Substitutions in a helical minibinder against a virion structural protein

A phenylalanine on a strand near the N terminus was the only aromatic residue in the site studied on this target, a virion structural protein from a bacterial source. The binder was a helical miniprotein of 71 residues. All structures and all gains or losses in binding came from computation, and no measurement confirmed them.

Target sequence: MATNFKNIIAKDVGTQRVAVYTTPAATSTTIIGMNIANLTGSMVDCSVEIGDEASNIGFLVKDMPIAPNSSMKPIGKGEKIVLDATNVLYVTSNQTDSLDVILSIVEIV

Starting binder sequence: SFNMLINALKIKRKELLRLAKNGEDEEALALARQVVNQFKALAKKYSEDEQEEVDDMISSIVQEILDEIFQ

Predicted structure:
Amino acid sequence: MATNFKNIIAKDVGTQRVAVYTTPAATSTTIIGMNIANLTGSMVDCSVEIGDEASNIGFLVKDMPIAPNSSMKPIGKGEKIVLDATNVLYVTSNQTDSLDVILSIVEIV
Amino acid sequence: SFNMLINALKIKRKELLRLAKNGEDEEALALARQVVNQFKALAKKYSEDEQEEVDDMISSIVQEILDEIFQ
């Protein structure tokens, strides 16, 4: 059993949904932080989804507005989000090349 | 000695739990990251079984810390 702290970066997220992180086999992942930055001078709508091993999809936020040149944190302080093996975290924007995502995680293998 | 390494890790566990229980979450996570890196490196000179024991202890400790911080 091994523990790894990681930062994951997804740049220029646009209208095609991005799988920012997929938990590897035999791994349990805890999200310890997440930041989504609007890179544009326009308001951008952001969606964050989690997919489980049974292909169920849940939204942490859907069409959440981010002000121009601003950021948001879709996971509140003290909220525990666990991504079991094969689970996926997705991010989508309503505008091309509009979001940068930083995800901070702990993997326990 | 390997026993000295295990005892040092037990001491780190106590400090980590103290920080987490006192609501010093960022400090606990920063120290946990340090402990993971330092003790994995220190364990490299021991057998594979001893390295696995250290890895298991580290992972158990980190799980306790995450459970305390993110109740």
């Amino acid at each position: 059993m091994a523990t790894n702290f990681k930062n994951i970066i997804a740049k220029d997220v646009g209208t095609q949904r991005v799988a920012v992180y997929t938990t590897p086999a035999a791994t349990s992942t805890t999200i310890i932080g997440m930041n989504i930055a609007n890179l544009t001078g326009s308001m951008v709508d952001c969606s964050v989804e989690i997919g489980d091993e049974a292909s169920n999809i849940g939204f942490l936020v859907k069409d959440m507005p981010i002000a121009p040149n601003s950021s948001m944190k879709p996971i509140g302080k003290g909220e525990k989000i666990v991504l079991d093996a094969t689970n996926v975290l997705y991010v989508t924007s309503n505008q091309t090349d509009s979001l940068d995502v930083i995800l901070s995680i702990v993997e326990i293998v | 000695s390997f026993n000295m390494l295990i005892n040092a890790l037990k001491i780190k566990r106590k400090e980590l739990l103290r920080l987490a229980k006192n609501g010093e979450d960022e400090e606990a996570l920063a120290l946990a990251r340090q402990v993971v890196n330092q003790f994995k490196a220190l364990a490299k000179k021991y057998s594979e079984d001893e390295q696995e024991e250290v890895d298991d202890m580290i992972s158990s400790i980190v799980q306790e810390i995450l459970d305390e911080i993110f109740q």

The binder's second helix initially rested Arg33 and Val36 against that phenylalanine, target Phe5, while Lys40 hydrogen bonded to target Thr3 and Asn4. Its third helix ran from the target's Met1 across Ile108, Val106 and Thr30 toward Lys80, and the following loop placed binder Phe70 against target Ile32. Each variant was made from, and compared with, the best design so far, called the incumbent.

Carrying L66D, the binder was predicted to bind far worse than the incumbent. Leu66, on the third helix, had packed against target Thr30 and Val106, whereas the aspartate variant could not be placed reliably. Burying a carboxylate against this largely nonpolar strand surface would probably have cost hydration with little in return.

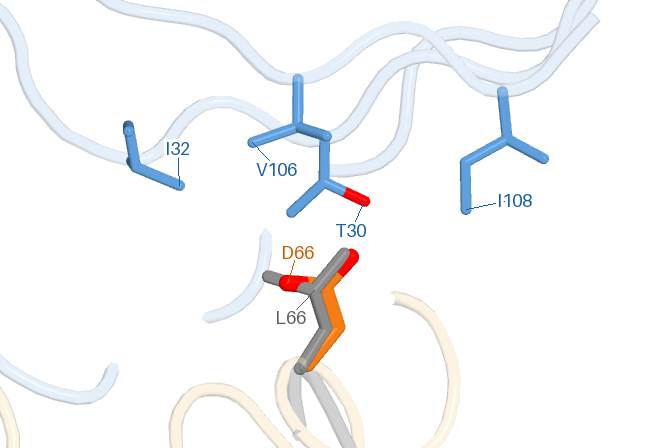
L66D laid onto the earlier design's pose near target Thr30, Ile32, Val106 and Ile108, with the old side chain gray, the new one orange and target residues blue. Only one of the repeated predictions is pictured each time, with dashes for its possible hydrogen bonds; the description keeps to bonds found in a majority of the models.

A32W and F70Y in the binder, when compared with the incumbent, produced much looser predicted binding. Ala32, on the second helix, had grazed target Phe5, and Phe70 had lain against target Ile32, Gly78 and Lys80. No dependable arrangement of the complex emerged. The bulky indole, the added hydroxyl or both might have disturbed the fit.

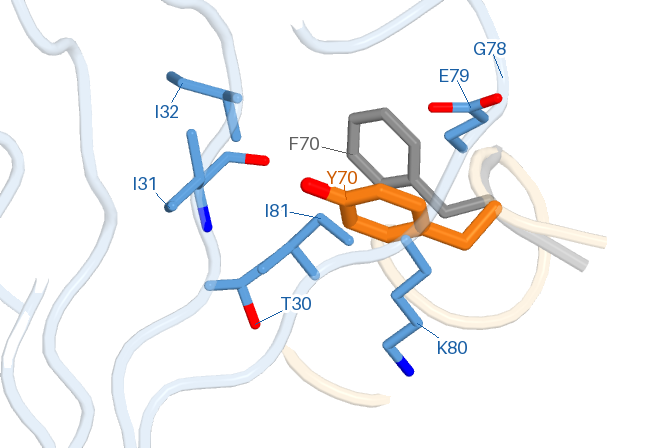
F70Y laid onto the earlier design's pose near target Ile32, Gly78 and Lys80.

L66S: a far worse binder by prediction. Serine replaced the leucine that covered target Thr30 and Val106, and the binder's position again became uncertain. Because serine is uncharged, charge alone was unlikely to explain the aspartate result. Both substitutions removed a sizeable hydrophobic side chain, which this patch appeared to need.

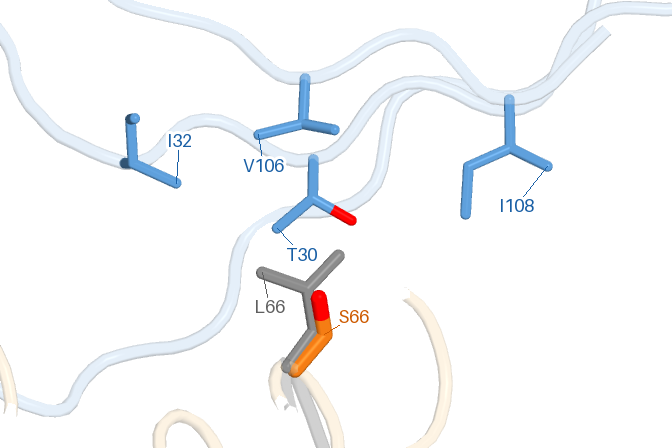
L66S laid onto the earlier design's pose near target Thr30 and Val106.

The modelled interaction between the target and the K14E, V36T, I65V variant was essentially unaffected. Binder positions 14 and 65 made no lasting target contact before or after. Thr36, similar in shape to valine, stayed on target Phe5 but let go of Thr3, while binder Val62 gained contact with Phe5. The ring thus remained covered, which may explain the tolerance.

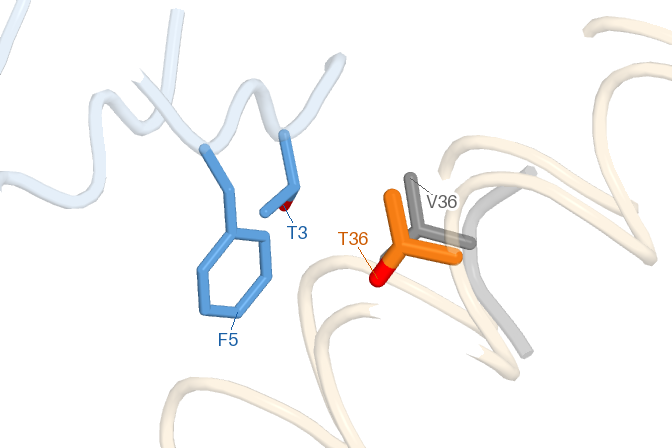
V36T beside target Thr3 and Phe5.

Carrying Q63F and D67E on its third helix, the binder was expected to bind worse than the incumbent. Phe63 packed on target Ile108, as the glutamine had. Glu67 kept the negative charge but lost the salt bridge that Asp67 had made with target Lys80, and binder Phe70 came away from target Ile32 and Gly78. This end of the interface seemed to have loosened, although neither substitution could be singled out.

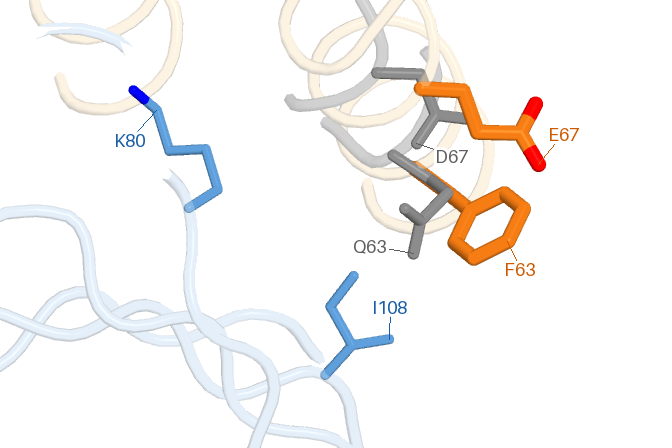
Q63F and D67E near target Ile108 and Lys80.

S59T in the binder, when compared with the incumbent, produced tighter predicted binding. On the third helix, Ser59 had packed on target Met1 and hydrogen bonded to its backbone and to Thr3. Threonine kept all of this and also reached target Ile108. Its extra methyl group plausibly improved the local packing, even though binder Leu66 lost contact with target Val106. This variant became the incumbent.

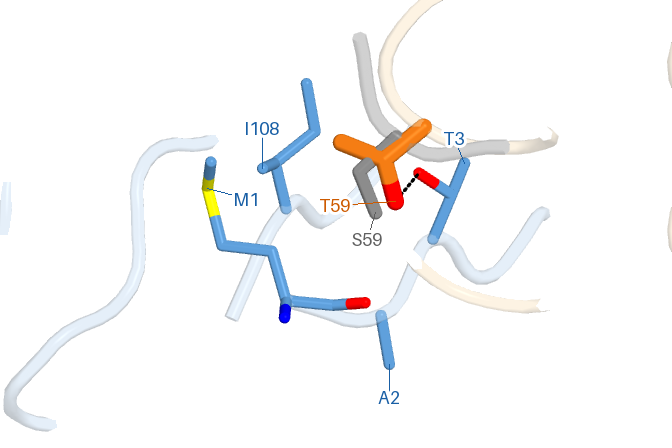
S59T among target Met1, Thr3 and Ile108.

R33E with I58V: a better binder by prediction. Glu33 lay against target Phe5 as the arginine had, presumably through its methylene groups. On the third helix, Val58 gave up the isoleucine's marginal contact with target Thr3, and binder Ala32 also drew away from Phe5. These contacts did not account for the gain. Both substitutions joined S59T in the new incumbent.

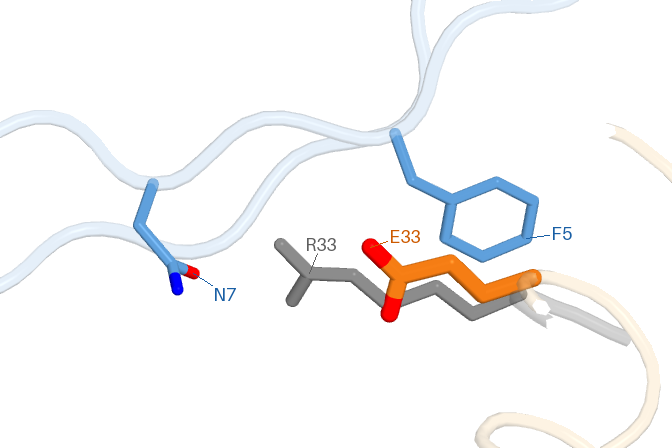
R33E near target Phe5 and Asn7.

The modelled interaction between the target and the D55M, T59H, F70A variant suffered severely. Binder Asp55 had only brushed target Met1, but Thr59 had packed on Met1 and hydrogen bonded to Thr3, and Phe70 had covered Ile32, Gly78 and Lys80. The variant had no trustworthy placement. Histidine might have crowded one end of the site while alanine left the other bare.

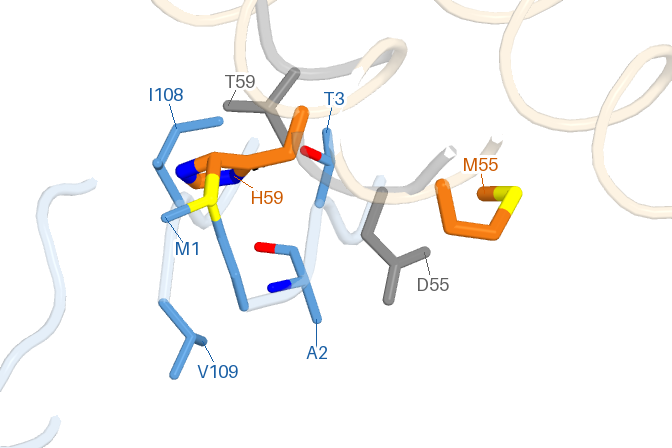
T59H and D55M near target Met1, Thr3 and Ile108.

Carrying E33P and F70Y, the binder was predicted to bind far worse than the incumbent. Pro33 still touched target Phe5, but binder Val36 no longer did. Tyr70 retained the phenylalanine's partners and added target Glu79. Proline lacks the backbone NH that a helix needs and could have distorted the second helix, though the tyrosine might also have contributed.

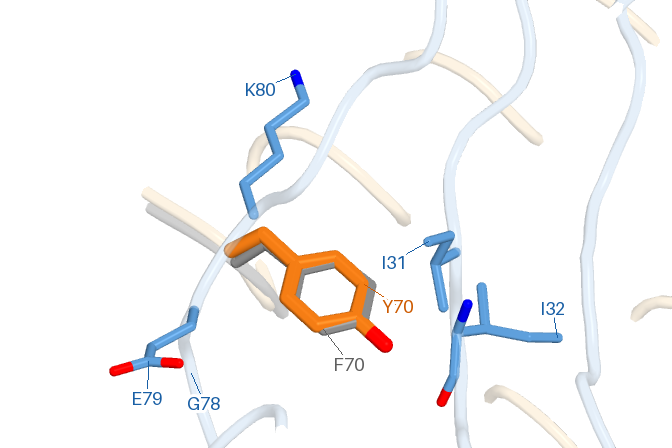
F70Y against target Ile32, Gly78, Glu79 and Lys80.

D55E in the binder, when compared with the incumbent, produced roughly equivalent computed binding. Asp55 had skimmed target Met1, and the longer glutamate extended that faint contact to Ala2 and Thr3. Binder Phe70 also picked up target Glu79. Position 55 appeared to lie at the rim, where either acid would serve, and the incumbent kept its aspartate.

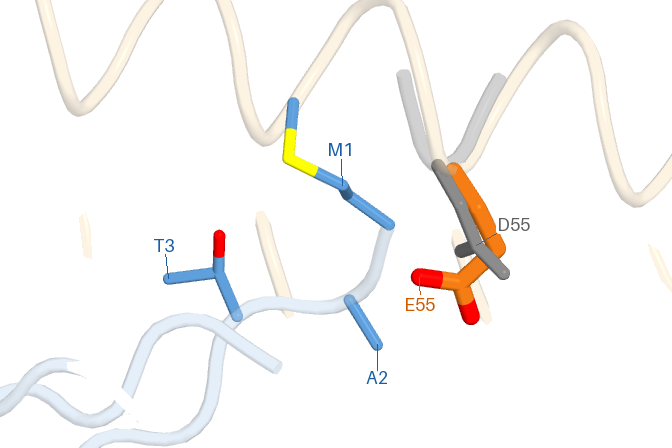
D55E near target Met1, Ala2 and Thr3.

E33L with D56N: a far worse binder by prediction. Leu33 packed on target Phe5 just as glutamate had. On the third helix, Asp56 had hydrogen bonded to the backbone of target Met1, whereas Asn56 hardly reached that residue. The lost bond was the visible change, but both substitutions also removed a negative charge, and this variant could not separate their effects.

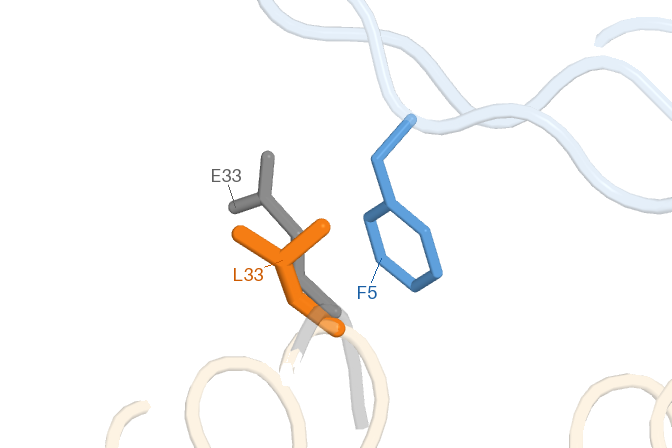
E33L beside target Phe5.

The modelled interaction between the target and the E33D, V36I variant suffered badly. Binder Glu33 and Val36 had both rested on target Phe5, with the valine also touching Thr3, and after substitution the binder found no reliable position. Aspartate offered less side chain to lay against the ring, and isoleucine needed more room, so either could have spoiled the fit.

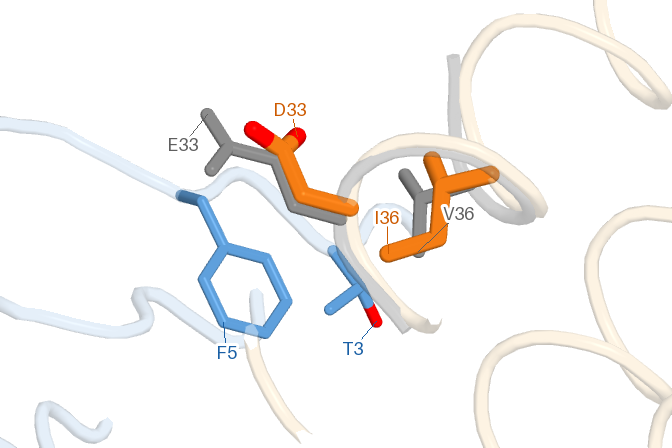
V36I and E33D near target Thr3 and Phe5.

Carrying D56E, the binder was expected to bind worse than the incumbent. The hydrogen bond from Asp56 to the backbone of target Met1 gave way to a glancing contact. Glutamate had preserved the charge and asparagine the length, yet neither preserved the bond, which suggested that it required a carboxylate at just this reach.

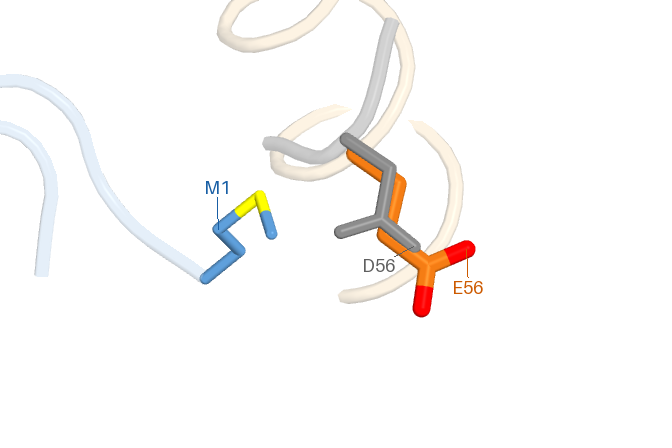
D56E beside target Met1.

V62Q in the binder, when compared with the incumbent, produced much looser predicted binding. Val62, midway along the third helix, had packed against target Thr3, while the glutamine variant yielded no convincing complex. A longer side chain ending in an amide was probably hard to accommodate where a compact, nonpolar one had fitted.

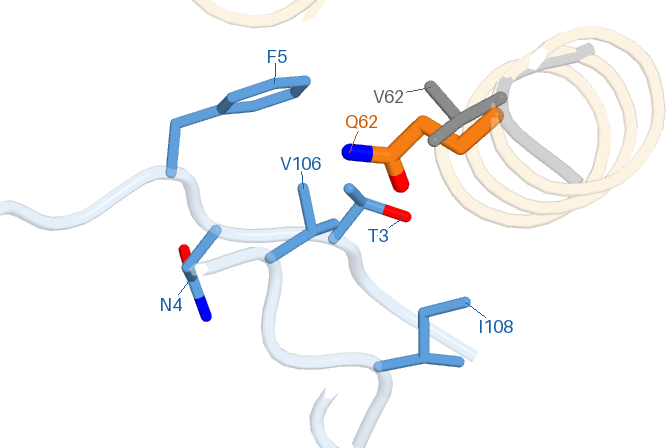
V62Q laid onto the earlier design's pose near target Thr3, Phe5, Val106 and Ile108.

A32V with F70N: a far worse binder by prediction. Binder Ala32 had been at the fringe of target Phe5, and Phe70 had spread across target Ile32, Gly78 and Lys80. The variant's placement was too uncertain to assign new contacts. A small polar amide seemed a poor replacement for the aromatic ring, but the branched valine could also have interfered.

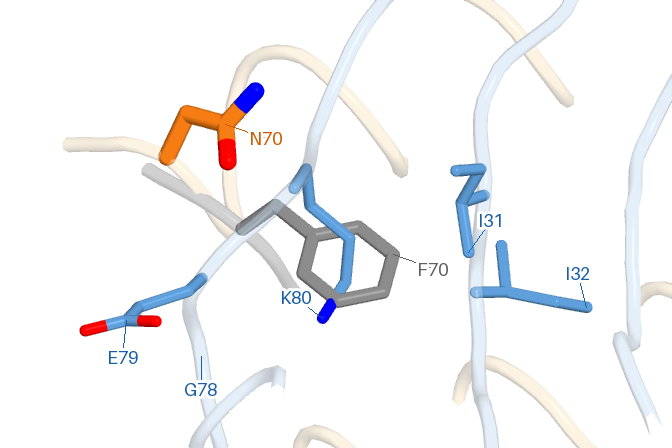
F70N near target Ile32, Gly78 and Lys80.

The modelled interaction between the target and the A32S, E33K, Q71K variant suffered. Ser32 made fuller contact with target Phe5 than alanine had, Lys33 stayed on the same ring, and binder Phe70 gained target Glu79. The terminal position 71 remained unengaged. The contacts offered no reason for the decline, although the added positive charge was one possibility.

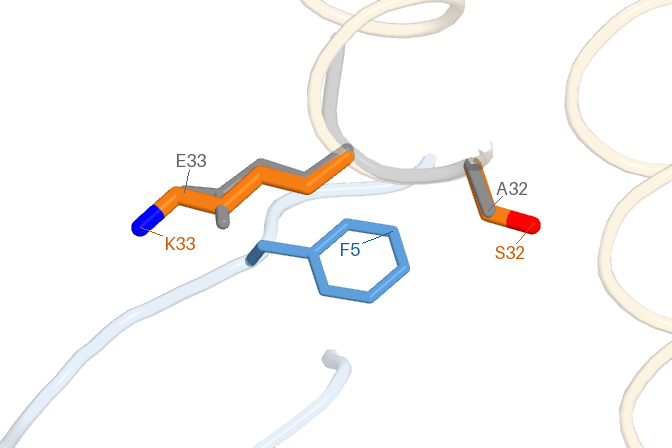
E33K and A32S beside target Phe5.

Carrying E33L alone, the binder was predicted to bind far worse than the incumbent. Leucine and glutamate both packed on target Phe5, so the contacts left the loss unexplained. This substitution was therefore enough to cause a large predicted drop without D56N. Glutamate's charge and length may both have mattered, and an aromatic neighbour did not automatically call for a hydrophobic side chain.

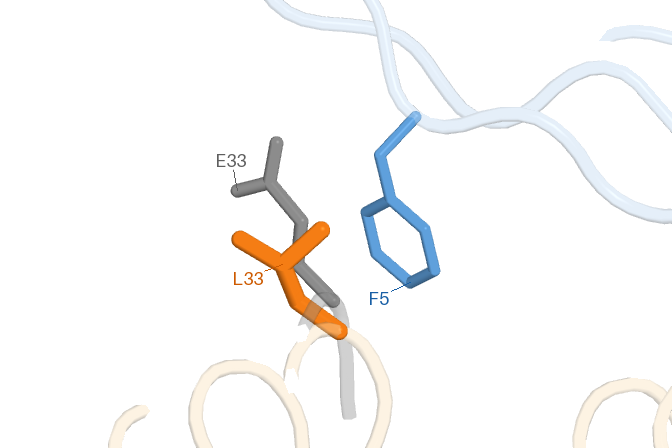
E33L beside target Phe5.

V36A, K40Q and T59A in the binder, when compared with the incumbent, produced tighter predicted binding. Ala36 kept target Phe5 but released Thr3, and Ala59 kept target Met1 but gave up the threonine's hydrogen bond to Thr3. Lys40 had by then only a faint contact with target Asn4, whereas Gln40 packed on Thr3 and hydrogen bonded to its backbone. The smaller side chains may have made room for the glutamine amide to meet the strand, though no substitution was tested alone. All three were carried into the new incumbent.

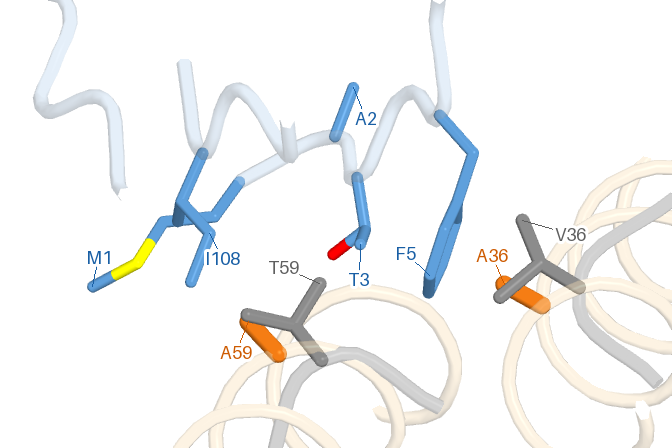
T59A and V36A near target Met1, Thr3 and Phe5.

K10E, E26D and D49E: no appreciable change in predicted binding. These binder positions, on the first, second and third helices respectively, had no persistent contact with the target in either form. Their distance from the contact surface probably explained the indifference, and the incumbent was retained.

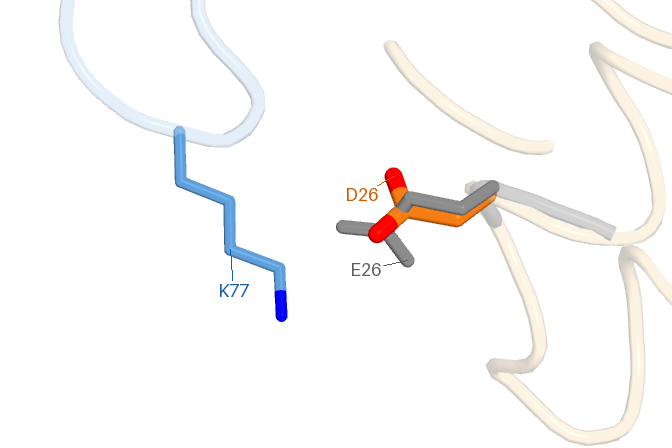
E26D shown with target Lys77.

The best design overall carried R33E, V36A, K40Q, I58V and S59A, the last reached by way of threonine. It was predicted to bind far better than the starting binder, and its interface was modelled with confidence.

Final binder sequence: SFNMLINALKIKRKELLRLAKNGEDEEALALAEQVANQFQALAKKYSEDEQEEVDDMVASIVQEILDEIFQ

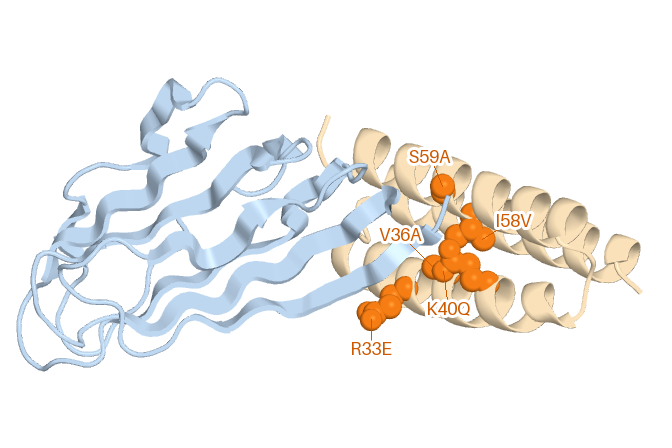
The whole final complex, with the target pale blue, the binder pale orange and side chains that differ from the start as orange spheres.

The predictions favored a binder with a nonpolar core of contacts along the target's strands. Binder Leu66 covered target Thr30 and Val106, and binder Val62 met Thr3 and Phe5, and the polar replacements tried at these positions brought large predicted losses. Binder Phe70 lay over target Ile32 and the loop from Gly78 to Lys80, with binder Leu29 also on Ile32. Every variant that changed Phe70 did far worse, though each carried other substitutions.

Around the target's N-terminal strand, the predictions favored small side chains and well-placed polar groups. These were binder Ala36 and Glu33 on target Phe5, binder Ala59 on target Met1, and backbone hydrogen bonds from binder Gln40 to target Thr3 and from binder Asp56 to target Met1. At the other end, binder Asp67 paired with target Lys80. The clearest things to avoid were polar residues at 62 and 66, leucine at 33 and a longer acid at 56. Evidence from combined substitutions also argued against proline at 33 and added bulk at 32 or 36, or a ring at 59.